Client: What are the two sequences?

Consultant: The target is a general stress protein with an FMN-binding split barrel domain, from Sinirhodobacter populi: MTTGGADLSAPFHVIRRQEDHPMNETDETLNRTLWGLVTSERTVMLSLNAADALPRPMTALIEPGTDEKVNPVAWFYAGQNDPLVTELRQSGAANAPAFFTFTSRDHHLFATVRGAIAVSDDAAIRKRFSTPEAMSWFPDPQEPPVLLRFDPADAEIWNADFSFVDGVKLLLGAKAEDTLAAKVAKIAY

The starting binder is a 124-residue nanobody: QVQLVESGGGLVQAGDSLTLSCAASGRTIRTYVMGWFRQHPGKEREFVASILPGGSMTYYADSVKGRFTISRDDVKNMVYLQMNSLKPEDTAVYYCAASRFVKDKSNPEDYDYWGQGTQVTVSS

In silico complex, binder last:
């Protein structure tokens, strides 16, 4: 559960929406924007939910098609000795709780996406994402990368429309909540 | 909230085939690990089969491997268990189960949602 109430740290506010309410048009727009940007910009910080895990940069691979997929799936390649792979290969495991964070290149959109991650043997996906660019990270043909499937469960998305006028107001002591035109969405997948 | 309803159970002879269906509602099962469990009279529920999102990863209990096939249709929001070469030992109540997170695919406590079950009886 995220902390409710206003946070004095600019430029972000956590705004609670009603938990049983359908996703509104603003949430839909932010969700569509998030996945479009993940598709085009590709880099996320991915981690297992384990207490001693550290997020690491990973290239998110999204199937070609519309950038606005209704049920997004993110794919990752990892090395055979990657701690994510080691954890997922434990006896009996089907998947593990995981998350990734994303910061857009223009620094106007931020997100945390929580979900489940699993090793995948999907041959069609592996064929689709075996581009020269992706494979350049794994040059040893004797150690092919492991394909990982990430299925989102929920997300929080911040769109920070910080302007020069807002910056001047903060410098003069205005409350961040009253000044910033930030949009926050909570998405359930 | 996911609701699960199994169907397709019944009385069959040893060697017969039977297909169980699990209809899901309330939410798409696309991102869920789906499983089948069964419970023999007086015993604990035991793992039968599971299938991960996307459908490429499937797992089976040793006692049913080669005879049973789990599949999913995320468009219809359905999961199936094709049971071939049925034996009297397969007599049980079969349950469909679902969760987004399953650390141990054979542990019933890892599954959040359950159907009410469907009886399969295999006579010799």
């Amino acid at each position: 559960m995220t902390t409710g109430g206003a946070d004095l740290s600019a430029p972000f506010h956590v705004i609670r929406r009603q938990e049983d309410h359908p996703m509104n048009e603003t949430d839909e727009t932010l969700n569509r924007t998030l996945w479009g940007l993940v598709t085009s910009e590709r880099t996320v910080m991915l981690s297992l939910n384990a207490a001693d895990a550290l997020p690491r940069p990973m290239t998110a691979l999204i199937e070609p098609g519309t950038d606005e997929k209704v049920n997004p799936v993110a794919w990752f390649y990892a090395g055979q000795n990657d701690p994510l792979v080691t954890e997922l290969r434990q006896s009996g495991a089907a998947n593990a709780p995981a998350f990734f964070t994303f910061t857009s290149r223009d620094h106007h959109l931020f997100a945390t996406v929580r979900g489940a991650i699993a090793v995948s043997d999907d041959a069609a996906i592996r064929k689709r994402f075996s581009t020269p660019e992706a494979m350049s990270w794994f040059p040893d043909p004797q150690e092919p990368p492991v394909l990982l499937r990430f299925d989102p469960a929920d997300a929080e998305i911040w769109n920070a429309d910080f302007s020069f006028v807002d910056g001047v107001k903060l410098l003069l002591g205005a409350k961040a909540e009253d000044t910033l035109a930030a949009k926050v969405a909570k998405i359930a997948y | 909230q996911v609701q699960l309803v199994e169907s397709g159970g019944g009385l069959v002879q040893a060697g017969d085939s039977l297909t169980l269906s699990c209809a899901a509602s309330g939410r798409t099962i696309r991102t869920y690990v789906m499983g089948w469990f069964r419970q023999h009279p007086g015993k604990e529920r035991e793992f039968v089969a599971s299938i991960l999102p996307g459908g490429s990863m499937t797992y089976y209990a040793d006692s049913v491997k080669g005879r049973f096939t789990i599949s999913r249709d995320d468009v219809k929001n359905m999961v199936y268990l094709q049971m071939n070469s049925l034996k009297p030992e397969d007599t049980a109540v079969y349950y469909c189960a679902a969760s987004r997170f399953v650390k141990d695919k054979s542990n019933p406590e890892d599954y959040d949602y359950w159907g009410q079950g469907t009886q399969v009886t295999v006579s010799s």

Client: Where do they meet?

Consultant: The site combines target strands, carrying Pro97, Gly115, Ala116 and Asp151 to Ala153, with loop residues around Asn71, Gly92 to Asn95, Ser120 to Asp122 and Tyr189. All three binder CDRs take part. Numbering runs sequentially along each chain, without an antibody scheme. None of these binders has been made or assayed, so every structure and outcome is computed.

Client: The starting design is our baseline. Its Phe101, in CDR3, rests against target Pro97, Gly115 and Ala116. Does F101G improve predicted binding?

Consultant: No, it makes it far worse, and no reliable pose emerges. Those small target residues offer a surface that a flat ring can cover. Glycine probably leaves it bare while also loosening the loop.

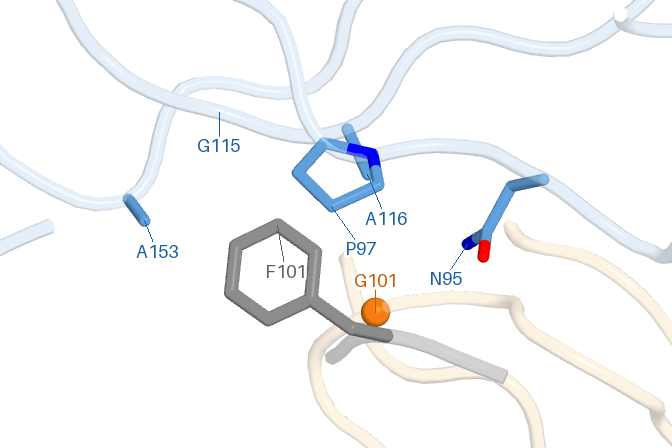
F101G overlaid on the baseline pose near target Pro97, Gly115 and Ala116, with the old side chain gray, the new one orange and target residues blue. Here and below, any dashes link polar atoms that lie close in one sampled model; the text counts only contacts that most of the models share.

Client: Binder Thr31, in CDR1, lies against target Asp151. How would you classify the predicted effect of T31V: enhancing, neutral or detrimental?

Consultant: Neutral, so the baseline stays. Valine only grazes target Asn71 and Pro152. It is about the size of threonine, and the result suggests that the hydroxyl contributes little.

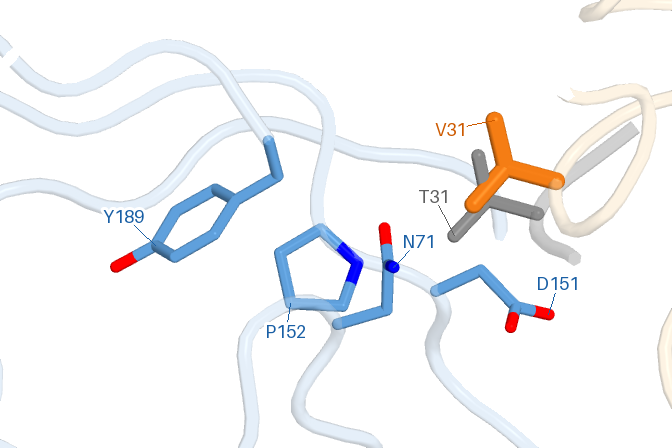
T31V with target Asn71, Asp151 and Pro152.

Client: Binder Pro53, in CDR2, also sits against target Asp151. If we make P53W, do we lose predicted affinity?

Consultant: Yes, it falls sharply, and the binder has no dependable placement. Tryptophan may be too bulky here, and the mutation also removes the ring that restrains the loop's backbone.

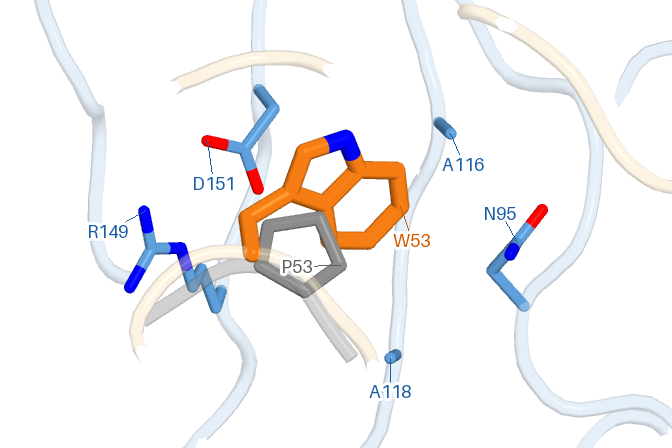
P53W with target Asn95, Arg149 and Asp151.

Client: Does P53E, at that same contact with Asp151, improve modelled binding?

Consultant: No, it makes it much worse, with no credible pose. A carboxylate beside target Asp151 could be repelled, but uncharged tryptophan fares badly too, so charge need not be the main cause.

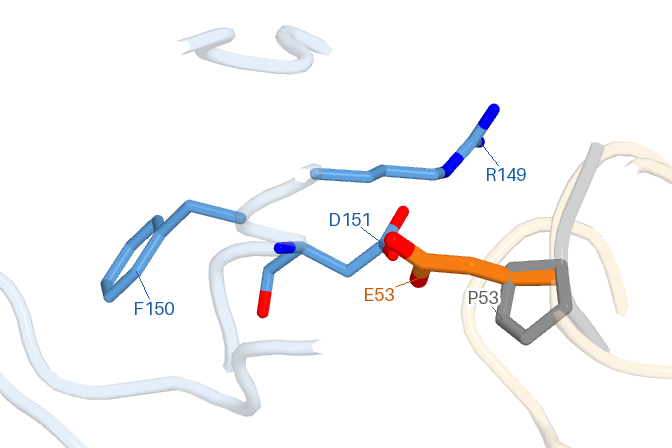
P53E overlaid on the baseline pose near target Arg149 and Asp151.

Client: And P53Y in place of that proline: is the forecast enhancing, neutral or detrimental?

Consultant: Strongly detrimental. The complex is again uncertain. Tyrosine can both pack and hydrogen bond, but apparently neither makes up for its bulk or for the missing proline.

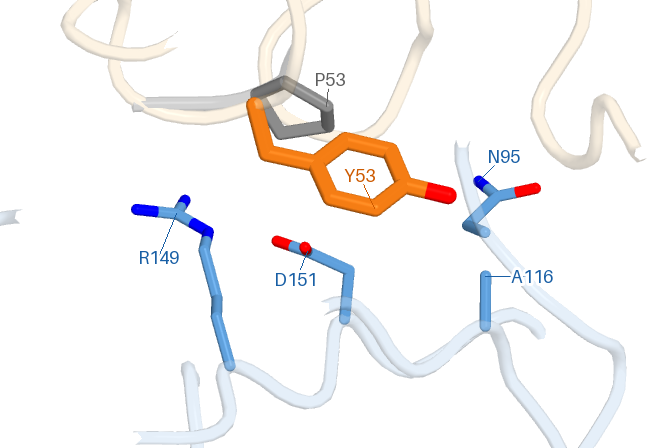
P53Y overlaid on the baseline pose near target Asn95, Arg149 and Asp151.

Client: If P53L puts an aliphatic side chain by Asp151, are we expected to lose affinity?

Consultant: Yes, heavily, and no clear binding mode remains. Aromatic, acidic and aliphatic replacements all do badly. Each is larger than proline and frees the backbone, so tight space, loop shape or both could be responsible.

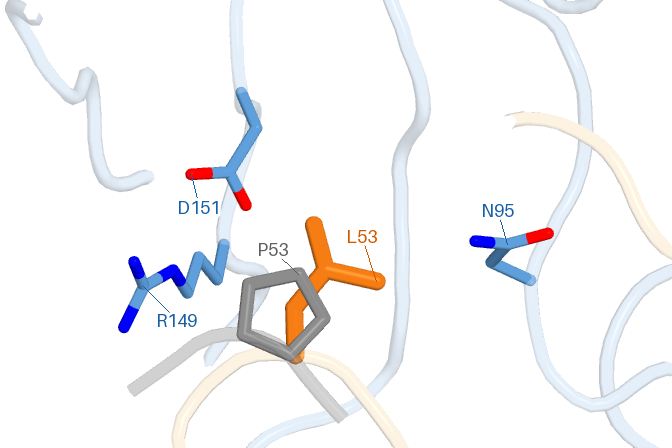
P53L with target Asn95, Arg149 and Asp151.

Client: Binder Met57, also in CDR2, leans on target Ser120 and Asp121. Does M57G improve predicted binding?

Consultant: No, it makes it far worse, leaving the pose unresolved. Methionine's flexible chain can settle along a target loop, and glycine likely forfeits that packing.

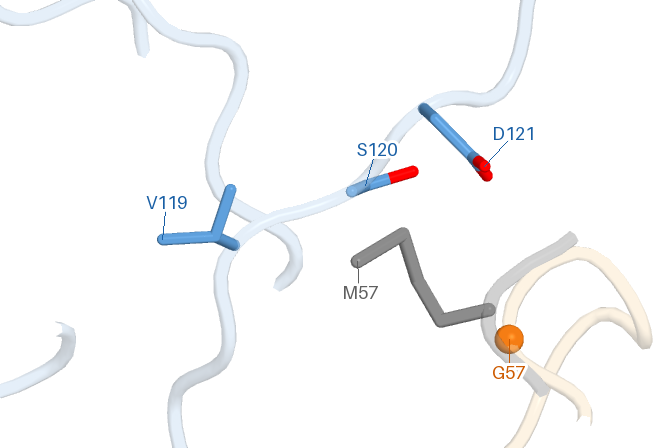
M57G with target Val119, Ser120 and Asp121.

Client: How would you classify the computed effect of M57Y at that contact with Ser120 and Asp121?

Consultant: Detrimental, by a wide margin, and without a trustworthy pose. Since both removing the side chain and installing a rigid ring hurt, I infer that methionine's slender, adaptable shape matters.

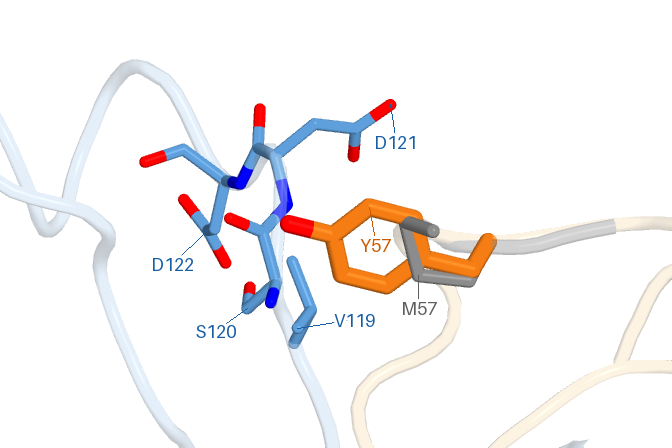
M57Y overlaid on the baseline pose near target Ser120, Asp121 and Asp122.

Client: Next door, binder Ser56 hydrogen bonds to target Asp121 and touches Asp122. If we make S56A, do we lose predicted affinity?

Consultant: Yes, it falls. Alanine still touches Asp122, but the bond to Asp121 is gone. A backbone hydrogen bond appears between binder Lys103 and target Ala94, evidently without compensating. The serine hydroxyl seems well suited to this acidic loop.

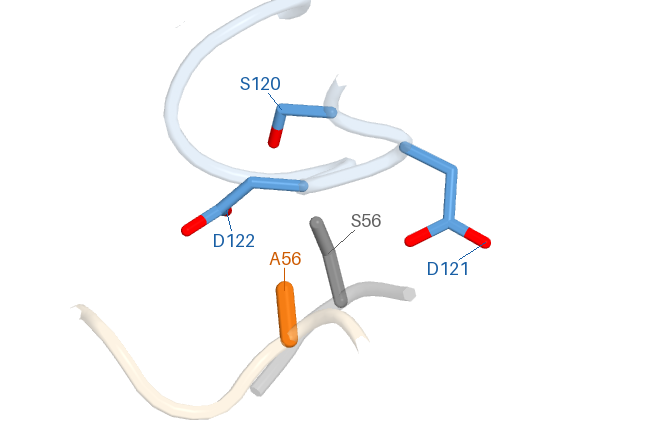
S56A with target Ser120, Asp121 and Asp122.

Client: In CDR3, binder Val102 packs against target Ala94, and its backbone hydrogen bonds with Ala94 and Asn95. Does V102T improve modelled binding?

Consultant: No, it makes it much worse, and the binder cannot be placed with confidence. Threonine has nearly the same shape and could in principle keep the backbone bonds. A hydroxyl in a nonpolar contact may be costly, though the contacts don't explain so large a drop.

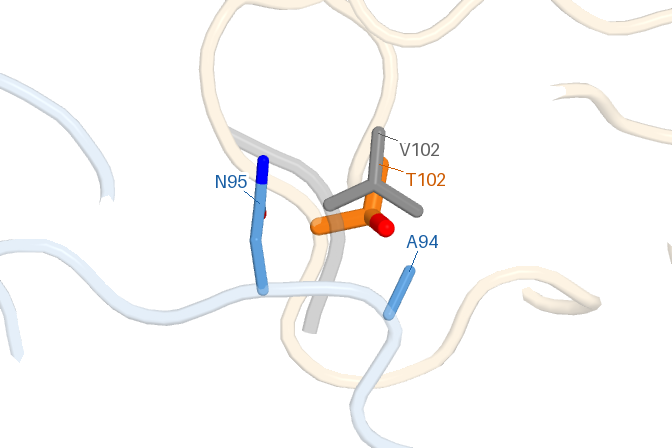
V102T with target Ala94 and Asn95.

Client: Binder Arg100, in CDR3, touches target Ala153 and hydrogen bonds to the backbone of Tyr189, while its own backbone bonds to Asn95. Is R100K predicted to be enhancing, neutral or detrimental?

Consultant: Detrimental, and the pose becomes uncertain. Lysine keeps the positive charge, so charge alone seems insufficient. Arginine's reach and its broad guanidinium group, with several hydrogen bond donors, probably suit the target backbone better.

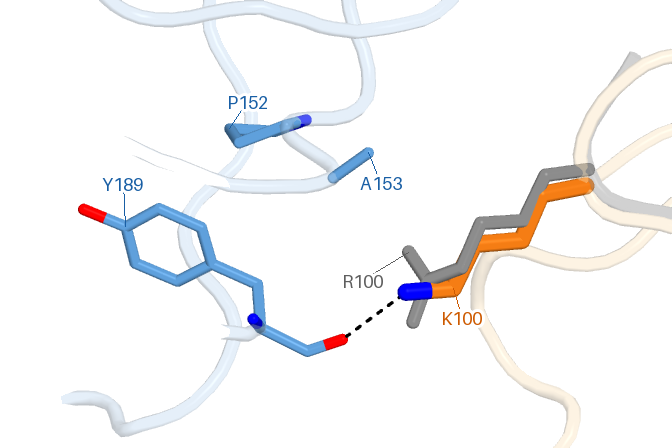
R100K with target Pro152, Ala153 and Tyr189.

Client: Binder Lys105, farther along CDR3, shares a backbone hydrogen bond with target Gly92. If we make K105R, do we lose predicted affinity?

Consultant: No, we gain it, and this design becomes the baseline. Arginine keeps that bond, packs against Gly92 and adds side-chain hydrogen bonds to the backbone of target Gly92 and Ala93. Those additions are the likely reason, since exposed loop carbonyls make good partners for guanidinium. The bond between binder Lys103 and target Ala94 also appears, as it does with S56A.

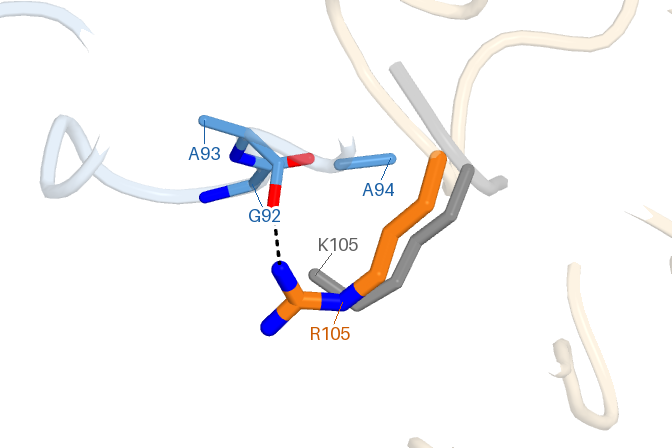
K105R with target Gly92, Ala93 and Ala94.

Client: Back to binder Phe101, on target Pro97, Gly115 and Ala116. Does F101I improve predicted binding over the new baseline?

Consultant: No, it makes it worse. Isoleucine holds on to Pro97 and Ala116 but loses Gly115. Taken with the steeper loss for glycine, this suggests that hydrophobic bulk does part of the job, while the ring covers the patch more fully.

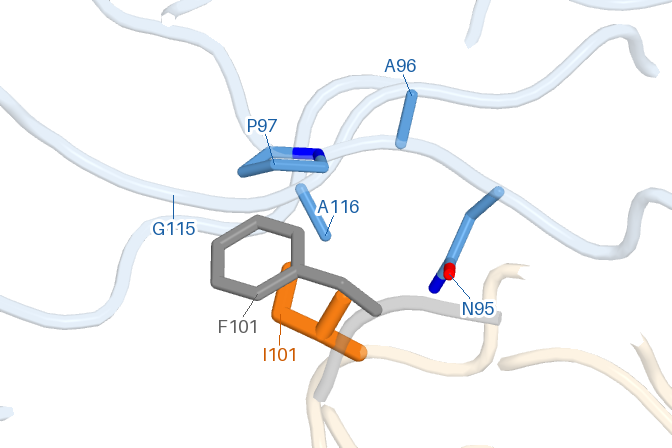
F101I with target Pro97, Gly115 and Ala116.

Client: Binder Thr31 still lies against target Asp151. How would you classify the expected effect of T31F?

Consultant: Enhancing, so it joins K105R in the baseline. Phenylalanine keeps Asp151 and also reaches target Pro72, Val73, Pro152 and Tyr189. It appears to fill a largely nonpolar recess that threonine and valine are too short to occupy. The gain comes despite losing the backbone-to-backbone bond between binder Arg105 and target Gly92.

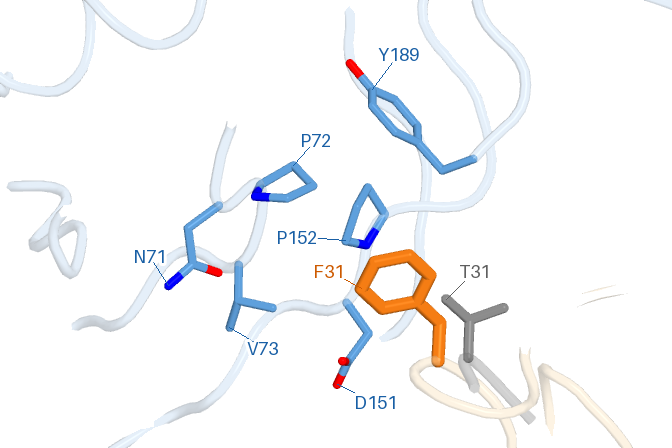
T31F with target Pro72, Val73, Asp151, Pro152 and Tyr189.

Client: Binder Arg100 now hydrogen bonds to the backbone of both target Pro152 and Tyr189, alongside its contacts with Asn95 and Ala153. If we make R100S, do we lose computed affinity?

Consultant: Yes, it falls steeply, and no convincing pose is left. Serine is presumably too short to reach those backbone groups. With lysine also losing ground, the position seems to need both length and the guanidinium group.

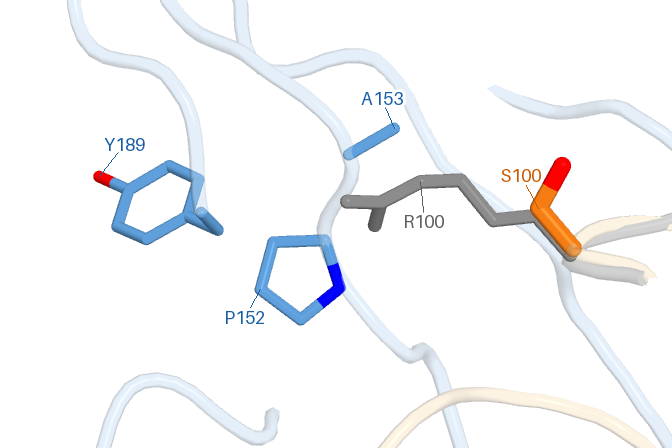
R100S overlaid on the baseline pose near target Pro152, Ala153 and Tyr189.

Client: In this baseline, binder Arg30 in CDR1 hydrogen bonds to target Asn71 but sits near Arg149, another positive charge. Does R30S improve predicted binding?

Consultant: No, it makes it worse. Serine loses Asn71 and only brushes target Arg149 and Asp151. The hydrogen bond and reach of arginine seem to be worth more than any relief from repulsion.

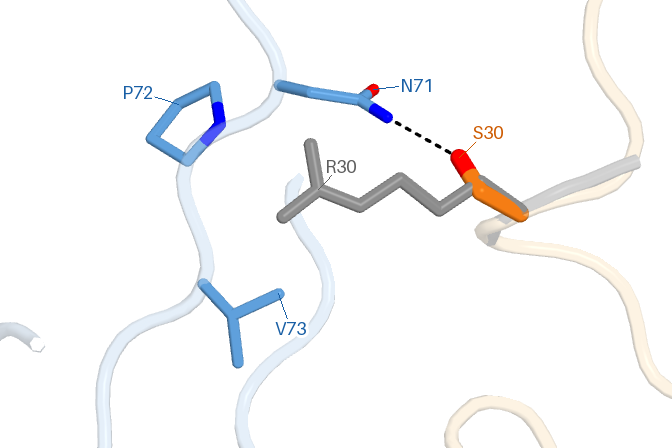
R30S with target Asn71, Pro72 and Val73.

Client: Binder Val33, in CDR1, makes only a glancing contact with target Asn95. Is V33Q predicted to be enhancing, neutral or detrimental?

Consultant: Severely detrimental, with the binder's placement in doubt. So faint a contact doesn't explain the loss. Valine may support the binder's own loops, or a longer polar side chain may crowd the region around Asn95.

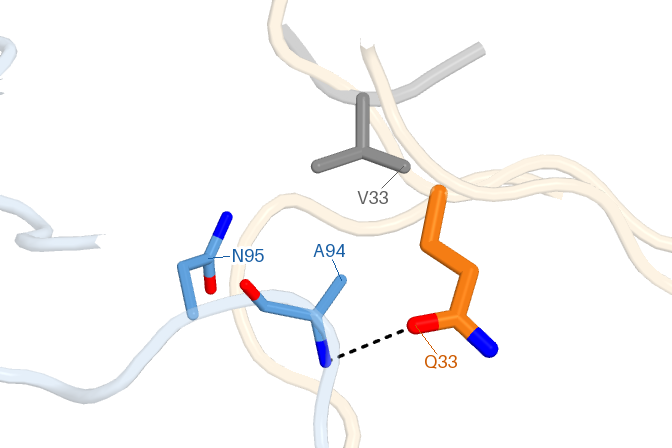
V33Q with target Ala94 and Asn95.

Client: Binder Asp104, in CDR3, has no persistent contact with the target. If we make D104N, do we lose predicted affinity?

Consultant: No, we gain it, and the mutation is carried forward. Asparagine packs against target Gly92, and binder Arg105 recovers its backbone-to-backbone bond with that residue. A neutral amide probably sits more comfortably than a carboxylate near the loop's carbonyls, letting CDR3 settle against it.

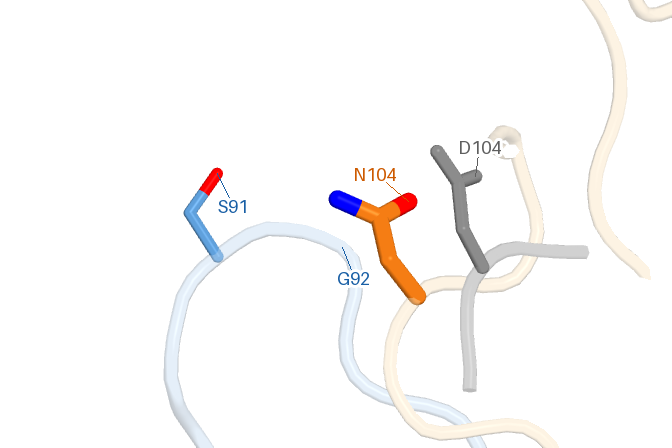
D104N with target Ser91 and Gly92.

Client: Which design is best overall?

Consultant: The one carrying T31F/D104N/K105R. It is predicted to bind far better than the start, with a confidently modelled interface. Its sequence is: QVQLVESGGGLVQAGDSLTLSCAASGRTIRFYVMGWFRQHPGKEREFVASILPGGSMTYYADSVKGRFTISRDDVKNMVYLQMNSLKPEDTAVYYCAASRFVKNRSNPEDYDYWGQGTQVTVSS

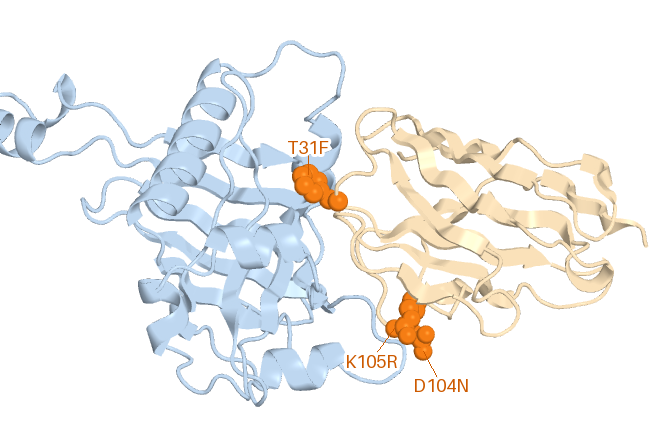
The final complex, with the target pale blue, the binder pale orange and the T31F/D104N/K105R side chains as orange spheres.

Client: What does this target want from a binder?

Consultant: The predictions favor a CDR3 that runs along target Gly92 to Asn95, making backbone hydrogen bonds, with nonpolar Val102 against Ala94 and neutral Asn104 beside Gly92. They favor arginine over lysine at binder positions 100 and 105, where the side chains bond to target backbone. They also favor phenylalanine in two places: binder position 101, covering target Pro97, Gly115 and Ala116, and position 31, reaching Pro72, Val73, Pro152 and Tyr189.

Around that core, they favor keeping binder Arg30 for target Asn71, compact Pro53 against Asp151, the Ser56 hydroxyl for Asp121 and flexible Met57 along Ser120 and Asp121. The changes to avoid, on these predictions, are larger residues at binder position 53, glycine or tyrosine at 57, shorter side chains at 30, 100 or 101, and polar replacements for Val33 or Val102, even one as similar in shape as threonine at 102.